# Side-chain edits in a minibinder against a bacterial GAF domain-containing protein

The target is a bacterial GAF domain-containing protein.

Target sequence: MRALIKISQSVSSSLSLKEVLQMIVENAVRTLGLKAASIRLLDEDRKTLQVKAAYGLSKAYLEKGPVVLEKSTIDRECLRCAIVSVKDIRKDKRLQYREKLIKEGIASLISLPLTVRGAAIGVIRVYTSVPYSFTDSEIDFLSALACQGAIAIENARLFEHIESEYKELAKDVWKWYDWGTHFPKI

Starting minibinder: SLAATIKALLKINKLIVQLLNDVGAGVSPAILQRQLDDIDRRVNAVDAYHKQYVKDNPDLHKYKKLIKDLKDYIKENKKAVKQFAKLIPQL

All structures and binding effects described here are predicted by computation rather than measured in a laboratory.

## Step 1. E76D

In the starting design, the first baseline, Glu76 of binder helix 3 hydrogen-bonds to the backbone of target Arg117. For binding to the target, E76D is predicted to be beneficial, and it becomes the baseline. Asp76 forms a salt bridge with Arg117, and binder Leu20 gains contact with target Gln148. The shorter side chain probably places its carboxylate better against the arginine, outweighing the nearby like charge of target Glu154.

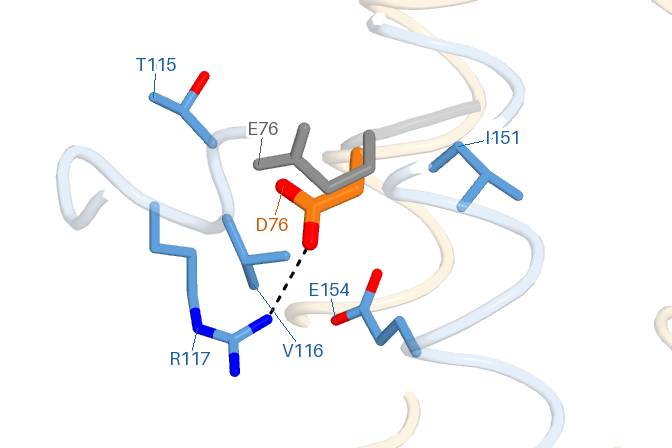
E76D beside target Arg117, Ile151 and Glu154, with the old side chain gray, the new one orange and target residues blue. Dashes in these pictures mark polar contacts in a single prediction; the text counts only contacts that most of the models share.

## Step 2. N21M + H50Y + Q83M

Binder Asn21 lies against target Met23 and Gln83 against target Ala144, while His50 has no stable partner. The combination seems, in the prediction, to hurt binding and is dropped. Met21 keeps the same neighbor, Met83 extends to target Ser143 and Cys147, and Tyr50 engages nothing. Binder Lys7 leaves target Val173, but the contacts do not single out a cause.

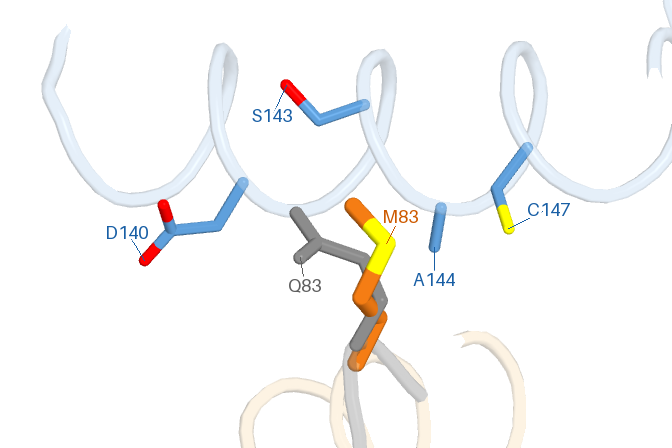
Q83M with target Asp140, Ser143, Ala144 and Cys147.

## Step 3. L10G + R42Q + D76E

Binder Leu10 rests on target Phe159, Arg42 has no lasting contact, and Asp76 pairs with target Arg117. The resulting design is predicted to bind more loosely than the baseline and is set aside. Gly10 and Gln42 have no partners, and Glu76 only grazes target Arg117 and Ile151. Lost packing, glycine's poor helix propensity and the reversal of step 1 could each contribute.

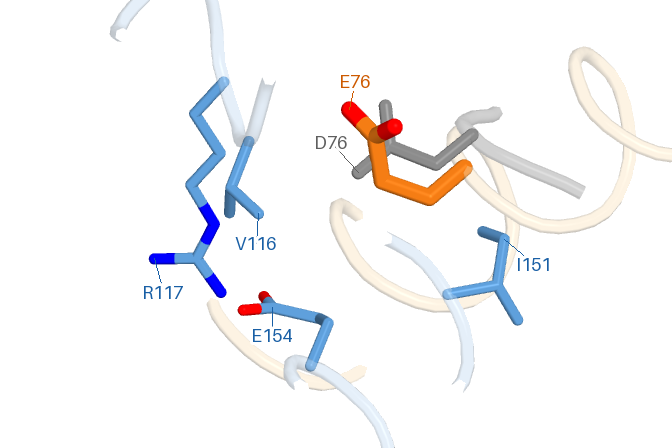
D76E near target Arg117, Ile151 and Glu154.

## Step 4. K7L + L20N

In helix 1, Lys7 lies along target Val173 and Trp176. Leu20 contacts target Ile24 and Gln148, and its backbone hydrogen-bonds to target Asn27. The variant's computed binding is on par with that of the baseline, which is retained. Leu7 additionally reaches target Tyr177 and Phe183, and Asn20 hydrogen-bonds to Gln148. These gains may be offset by the loss of the Ile24 contact and the binder's Asp76 salt bridge.

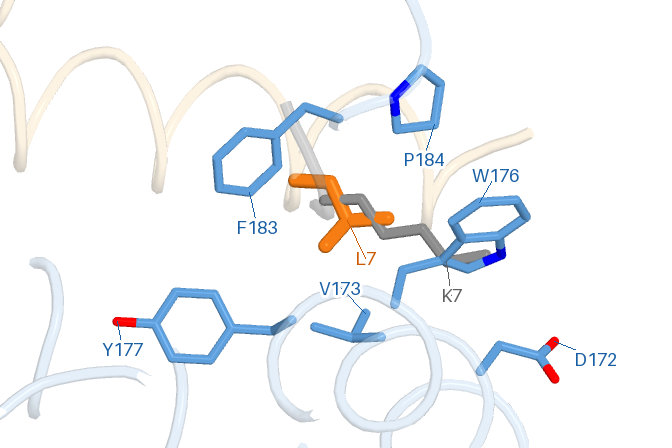
K7L among target Val173, Trp176, Tyr177 and Phe183.

## Step 5. D76Y + N77I

Binder Asp76 holds its salt bridge to target Arg117, and Asn77 brushes target Ile151. Predicted affinity goes down, and neither edit is kept. Tyr76 hydrogen-bonds to the backbone of target Thr115 and covers Ala150 and Ile151, while Ile77 finds no partner. Aromatic packing may be a poor substitute for charge pairing here, although the edits are not separated.

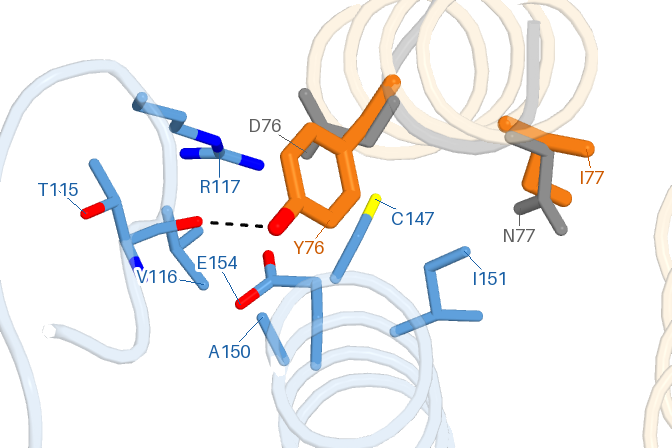
D76Y + N77I near target Thr115, Arg117, Ala150 and Ile151.

## Step 6. L10R + I16S + N21M

Along helix 1, Leu10, Ile16 and Asn21 contact target Phe159, Gln148 and Met23, respectively. For binding, the set is predicted to be beneficial, and all three edits enter the baseline. Arg10 spans target Phe159 and Trp174, Ser16 only skims Gln148, and Met21 stays on Met23. Target Arg117 pairs with binder Asp69 in place of Asp76 in this model. Arginine's long chain and flat cationic tip suit aromatic neighbors, which may explain the gain, but no edit can be credited alone.

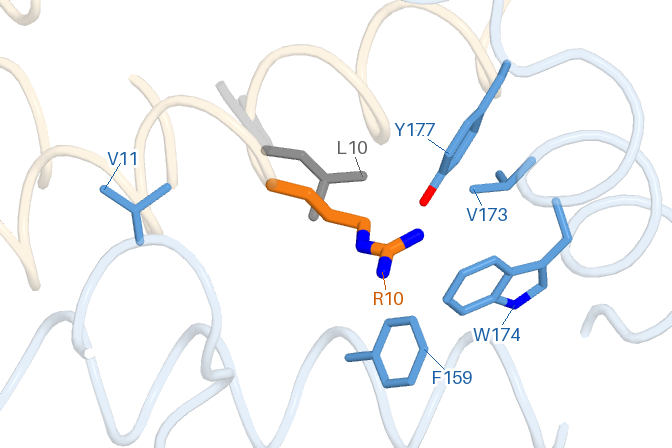
L10R beside target Phe159, Trp174 and Tyr177.

## Step 7. R42V + Q83M

Arg42 in helix 2 has no stable partner, and Gln83 in helix 3 touches target Ala144 and Cys147. The pair seems to help predicted binding and is carried forward. Val42 meets target Trp179 and Ile186, and Met83 adds target Ser143. Binder Ala8 and Lys11 also reach Trp179, and Asp38 reaches Ile186. A small nonpolar residue at position 42 plausibly lets the target's hydrophobic C-terminal segment settle against the binder, though Met83 may share the credit.

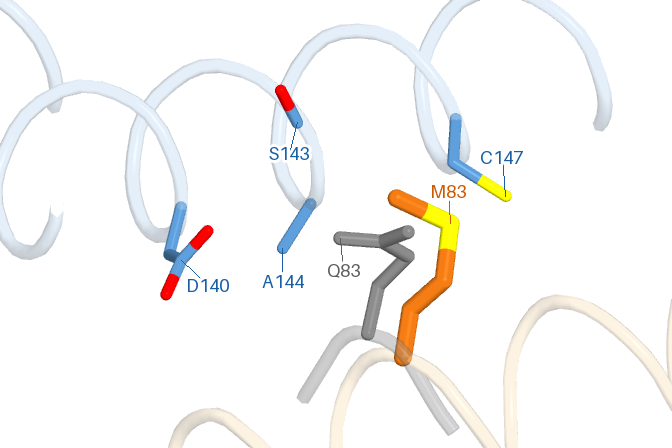
Q83M against target Ser143, Ala144 and Cys147.

## Step 8. S28D + H50Y

Neither Ser28, in a binder loop, nor His50, in helix 2, contacts the target consistently. Modelled binding is weaker than that of the baseline, so both edits are discarded. The new residues are equally unengaged. The Asp76 salt bridge to target Arg117, present again in the baseline, disappears, as does the hydrogen bond from binder Gln90 to target Ser137. Any effect is presumably indirect.

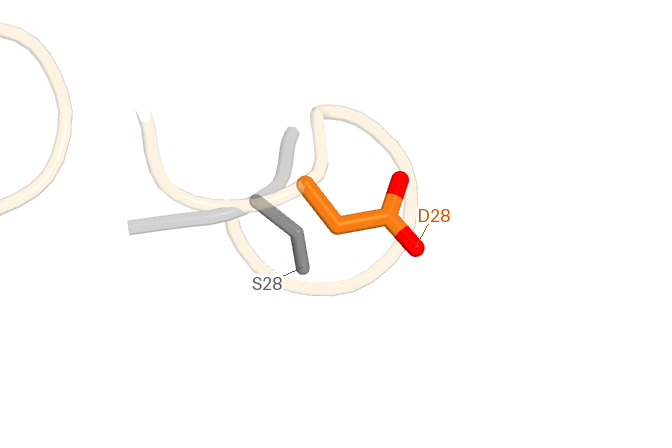
S28D, with no target residue close enough to be drawn.

## Step 9. L9Y + V23I + V42Q

Binder Leu9 has no regular partner, Val23 grazes target Phe141, and Val42 contacts target Trp179 and Ile186. The design is predicted to bind about as tightly as the baseline, which stands. The binder shifts position: Ile23 settles on Phe141 and the Gly24 backbone hydrogen-bonds to target Asn27, while Tyr9 and Gln42 are unengaged. The contacts gained in step 7 with Trp179 and Ile186 vanish, so the new placement may compensate for them.

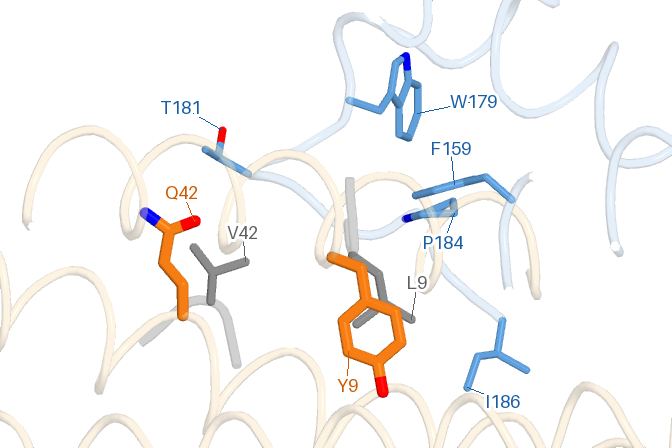
V42Q and L9Y with target Phe159, Trp179 and Ile186.

## Step 10. A8R + Y73K + L87Y

Binder Ala8 sits against target Trp179 and Phe183, and Leu87 against target Phe141. Tyr73 covers target Ile151, Glu154, Asn155 and Leu158, hydrogen-bonding to Asn155. Predicted affinity falls sharply, and the edits are rejected. Arg8 loses the aromatic contacts, while Tyr87 keeps Phe141. Lys73 gains a salt bridge to Glu154 but gives up Ile151 and Asn155 and approaches the like charge of target Arg117. Placing long, charged residues on two largely nonpolar patches is a likely cause.

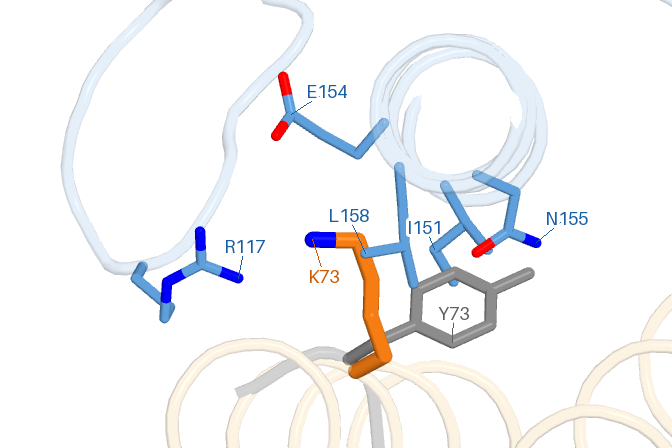
Y73K among target Arg117, Ile151, Glu154, Asn155 and Leu158.

## Step 11. V46E + D76E

Val46 in helix 2 touches target Phe183, and binder Asp76 pairs with target Arg117. The pair is predicted to be harmful to binding and is not adopted. Glu46 has no partner, and Glu76 lies against target Ile151 without the salt bridge. A carboxylate probably suits the phenylalanine ring poorly, and the result again agrees with a preference for aspartate at position 76.

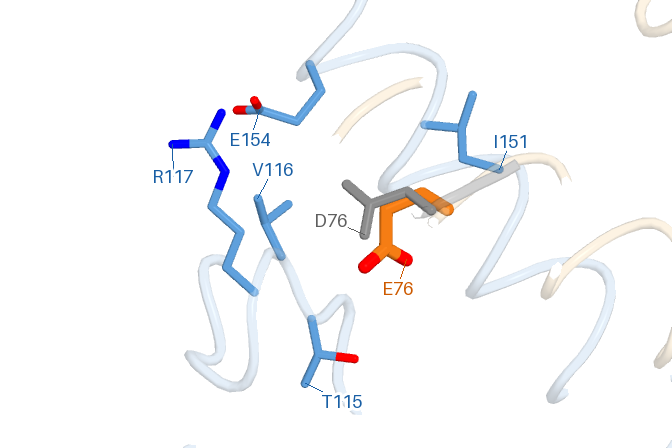
D76E beside target Arg117, Ile151 and Glu154.

## Step 12. D38W + K86N

Binder Asp38 contacts target Ile186, and Lys86 is in marginal contact with target Asp140. In the model, these edits seem to hurt binding, leaving the baseline unchanged. Trp38 still touches Ile186, but Asn86 touches nothing. Binder Val42 loses target Trp179 and Ile186, and Ala45 loses target Pro184. The bulky indole may displace this segment, and removing a positive charge near Asp140 may also cost something.

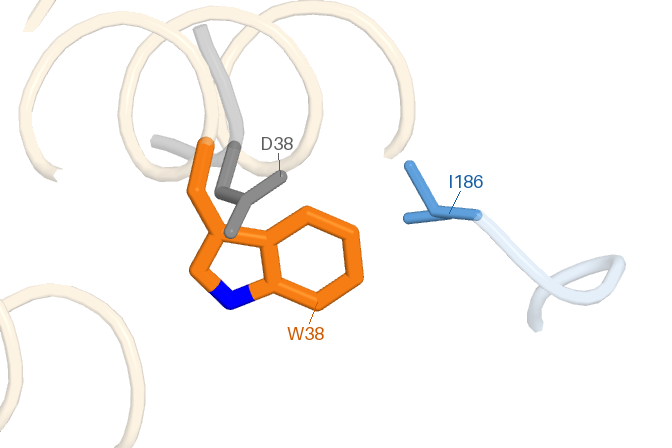
D38W next to target Ile186.

## Step 13. K62R + L91Q

Lys62, in the loop before helix 3, brushes target Tyr166, while the binder's terminal Leu91 has no stable contact. The result is predicted to be a tighter binder and becomes the baseline. Arg62 lies against Tyr166 and forms a backbone hydrogen bond with it, whereas Gln91 remains free. Binder Asn13 and Val17 engage target Gln148, although Arg10 leaves target Phe159. Arginine's fit against an aromatic ring is the more direct explanation, but it is not tested alone.

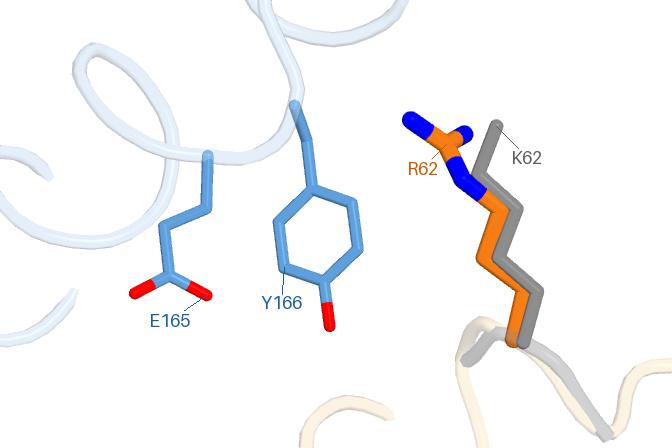
K62R beside target Glu165 and Tyr166.

## Step 14. L9Y + V23I

Binder Leu9 lacks a consistent partner, and Val23 now rests on target Phe141. This variant's computed binding is weaker than the baseline's, and it is dropped. Tyr9 reaches target Leu158, and Ile23 keeps Phe141. However, binder Ala3, Ile6 and Lys11 lose target Asp172, Val173 and Trp179, respectively, suggesting that helix 1 sits less well.

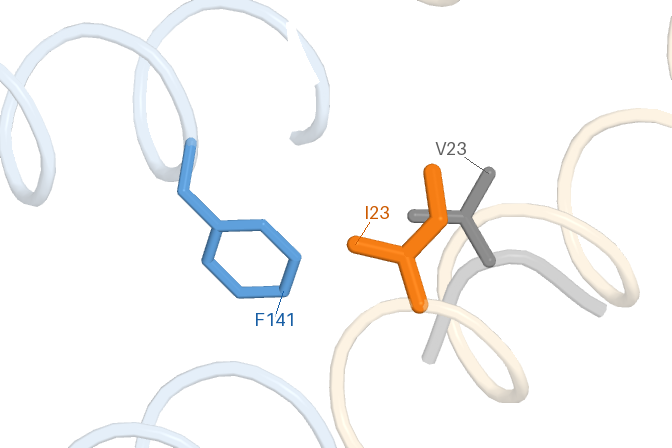
V23I against target Phe141.

## Step 15. L9Y

Only Leu9, a helix 1 residue without a steady partner, is changed. Predicted affinity goes down, so leucine stays. Tyr9 merely grazes target Asn155. Binder Ile6 and Arg10 gain target Phe159, but Ala3 loses target Val173 and Arg62 loses target Tyr166. On this baseline, the larger ring appears to disturb neighboring contacts while offering little itself.

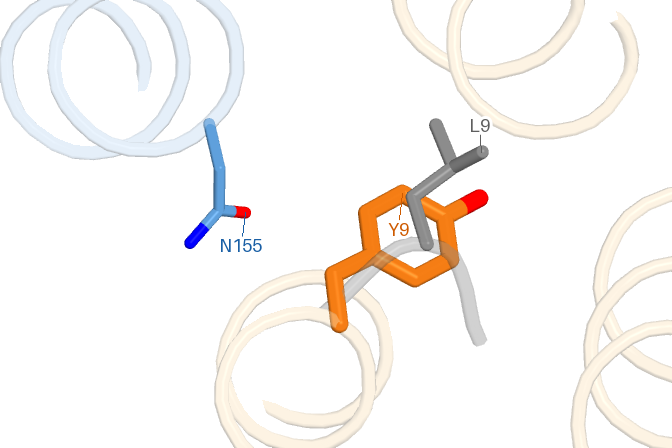
L9Y near target Asn155.

## Step 16. L9Y + R34A

Neither binder Leu9 nor Arg34, in helix 2, holds a target contact. For binding, the pair is predicted to be harmful, and the baseline is kept. Tyr9 again skims target Asn155, and Ala34 is unengaged. Binder Ile6 trades target Leu169 and Val173 for Phe159. The resemblance to step 15 suggests that the tyrosine is responsible and that R34A does not rescue it.

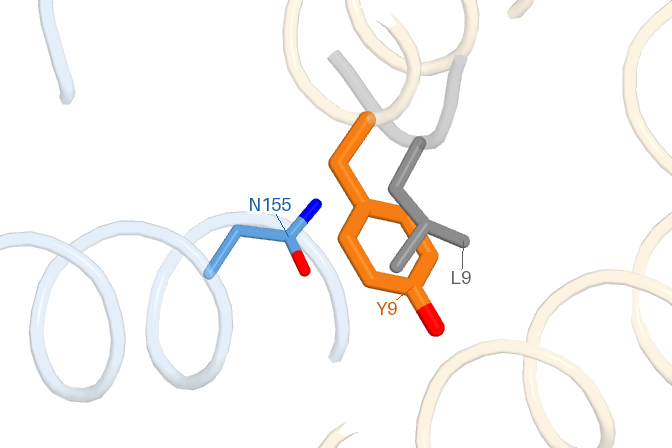
L9Y with target Asn155.

## Step 17. V23I + H50Y

Binder Val23 touches target Phe141, and His50 has no lasting partner. The pair seems to hurt modelled binding and is not retained. Ile23 keeps Phe141 and Tyr50 makes no stable contact, yet the binder shifts. Its Ala3 leaves target Asp172 and Val173, and Ile6 leaves target Leu169. The local contacts do not explain this movement.

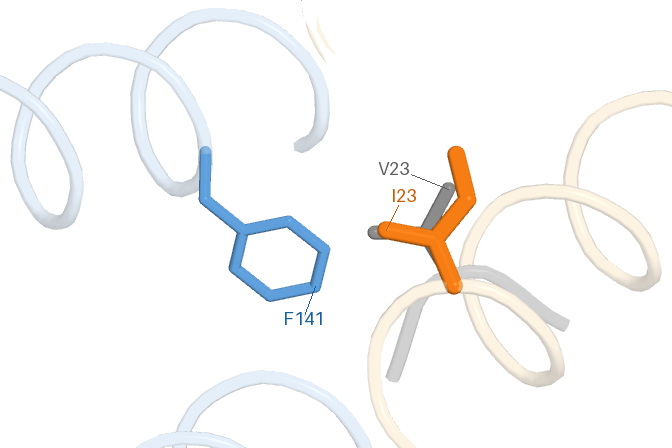
V23I beside target Phe141.

## Step 18. L9Y + H50Y

Binder Leu9 and His50 both lack stable contacts. The variant is predicted to bind more loosely than the baseline and is discarded. Tyr9 meets target Leu158, Tyr50 stays unengaged, and the binder again moves. Its Leu2 and Ala3 lose target Leu169, Asp172 and Val173. As in the other variants of this baseline carrying Tyr9, a loosened start of helix 1 is a plausible cause.

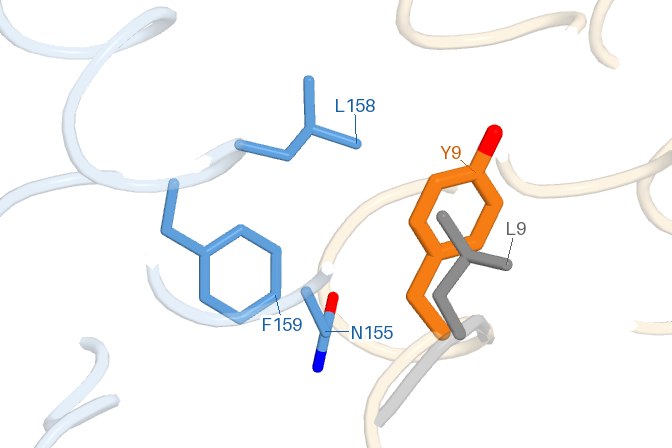
L9Y near target Asn155, Leu158 and Phe159, with the old binder superimposed on the new pose.

## The final design

The best design is that of step 13, carrying L10R + I16S + N21M + R42V + K62R + E76D + Q83M + L91Q. It is predicted to bind far better than the starting design, and its interface is modelled with confidence.

Final sequence: SLAATIKALRKINKLSVQLLMDVGAGVSPAILQRQLDDIDRVVNAVDAYHKQYVKDNPDLHRYKKLIKDLKDYIKDNKKAVKMFAKLIPQQ

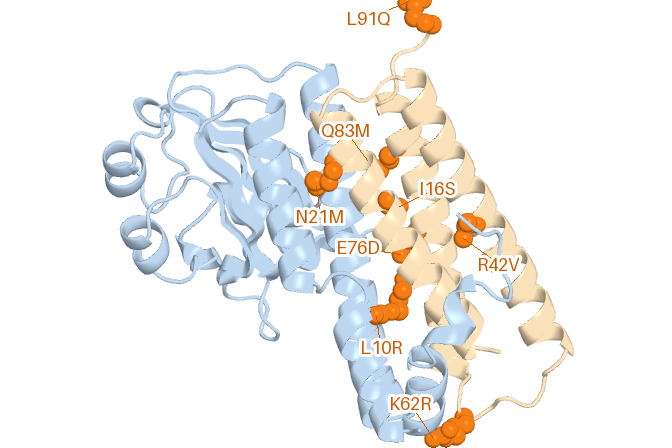
The final complex, with the target pale blue, the binder pale orange and side chains that differ from the start shown as orange spheres.

## What the target wants from a binder

The predictions favor a largely nonpolar helix 1 face. Binder Leu2, Ala3 and Ile6 cover the patch formed by target Ile162, Leu169 and Val173, while Val17, Leu20, Met21 and Val23 cover the region around target Met23, Phe141 and Leu145. Between them, binder Arg10 and Asn13 hydrogen-bond to target Ser14 and Gln148 in the final model.

Small nonpolar residues at binder positions 8, 42 and 46 appear to suit the target's C-terminal segment around Phe183 and Ile186, although step 9 shows that a shifted binder can do without Val42. Arginine is favored at position 62, against target Tyr166, and the nonpolar Met83, Phe84 and Leu87 line the target helix around Ala144. These preferences rest on grouped edits or on contacts alone. The best-isolated gain is aspartate over glutamate at binder position 76, opposite target Arg117.

The predictions disfavor tyrosine at position 9 in the final design, and every combination containing H50Y fares worse, for unclear reasons. With less certainty, they argue against glycine at 10, bulk at 38 or 76, and charge at 8, 46 or 73. A new contact at the edited residue is not enough, since several such edits come with losses elsewhere in the interface and weaker predicted binding.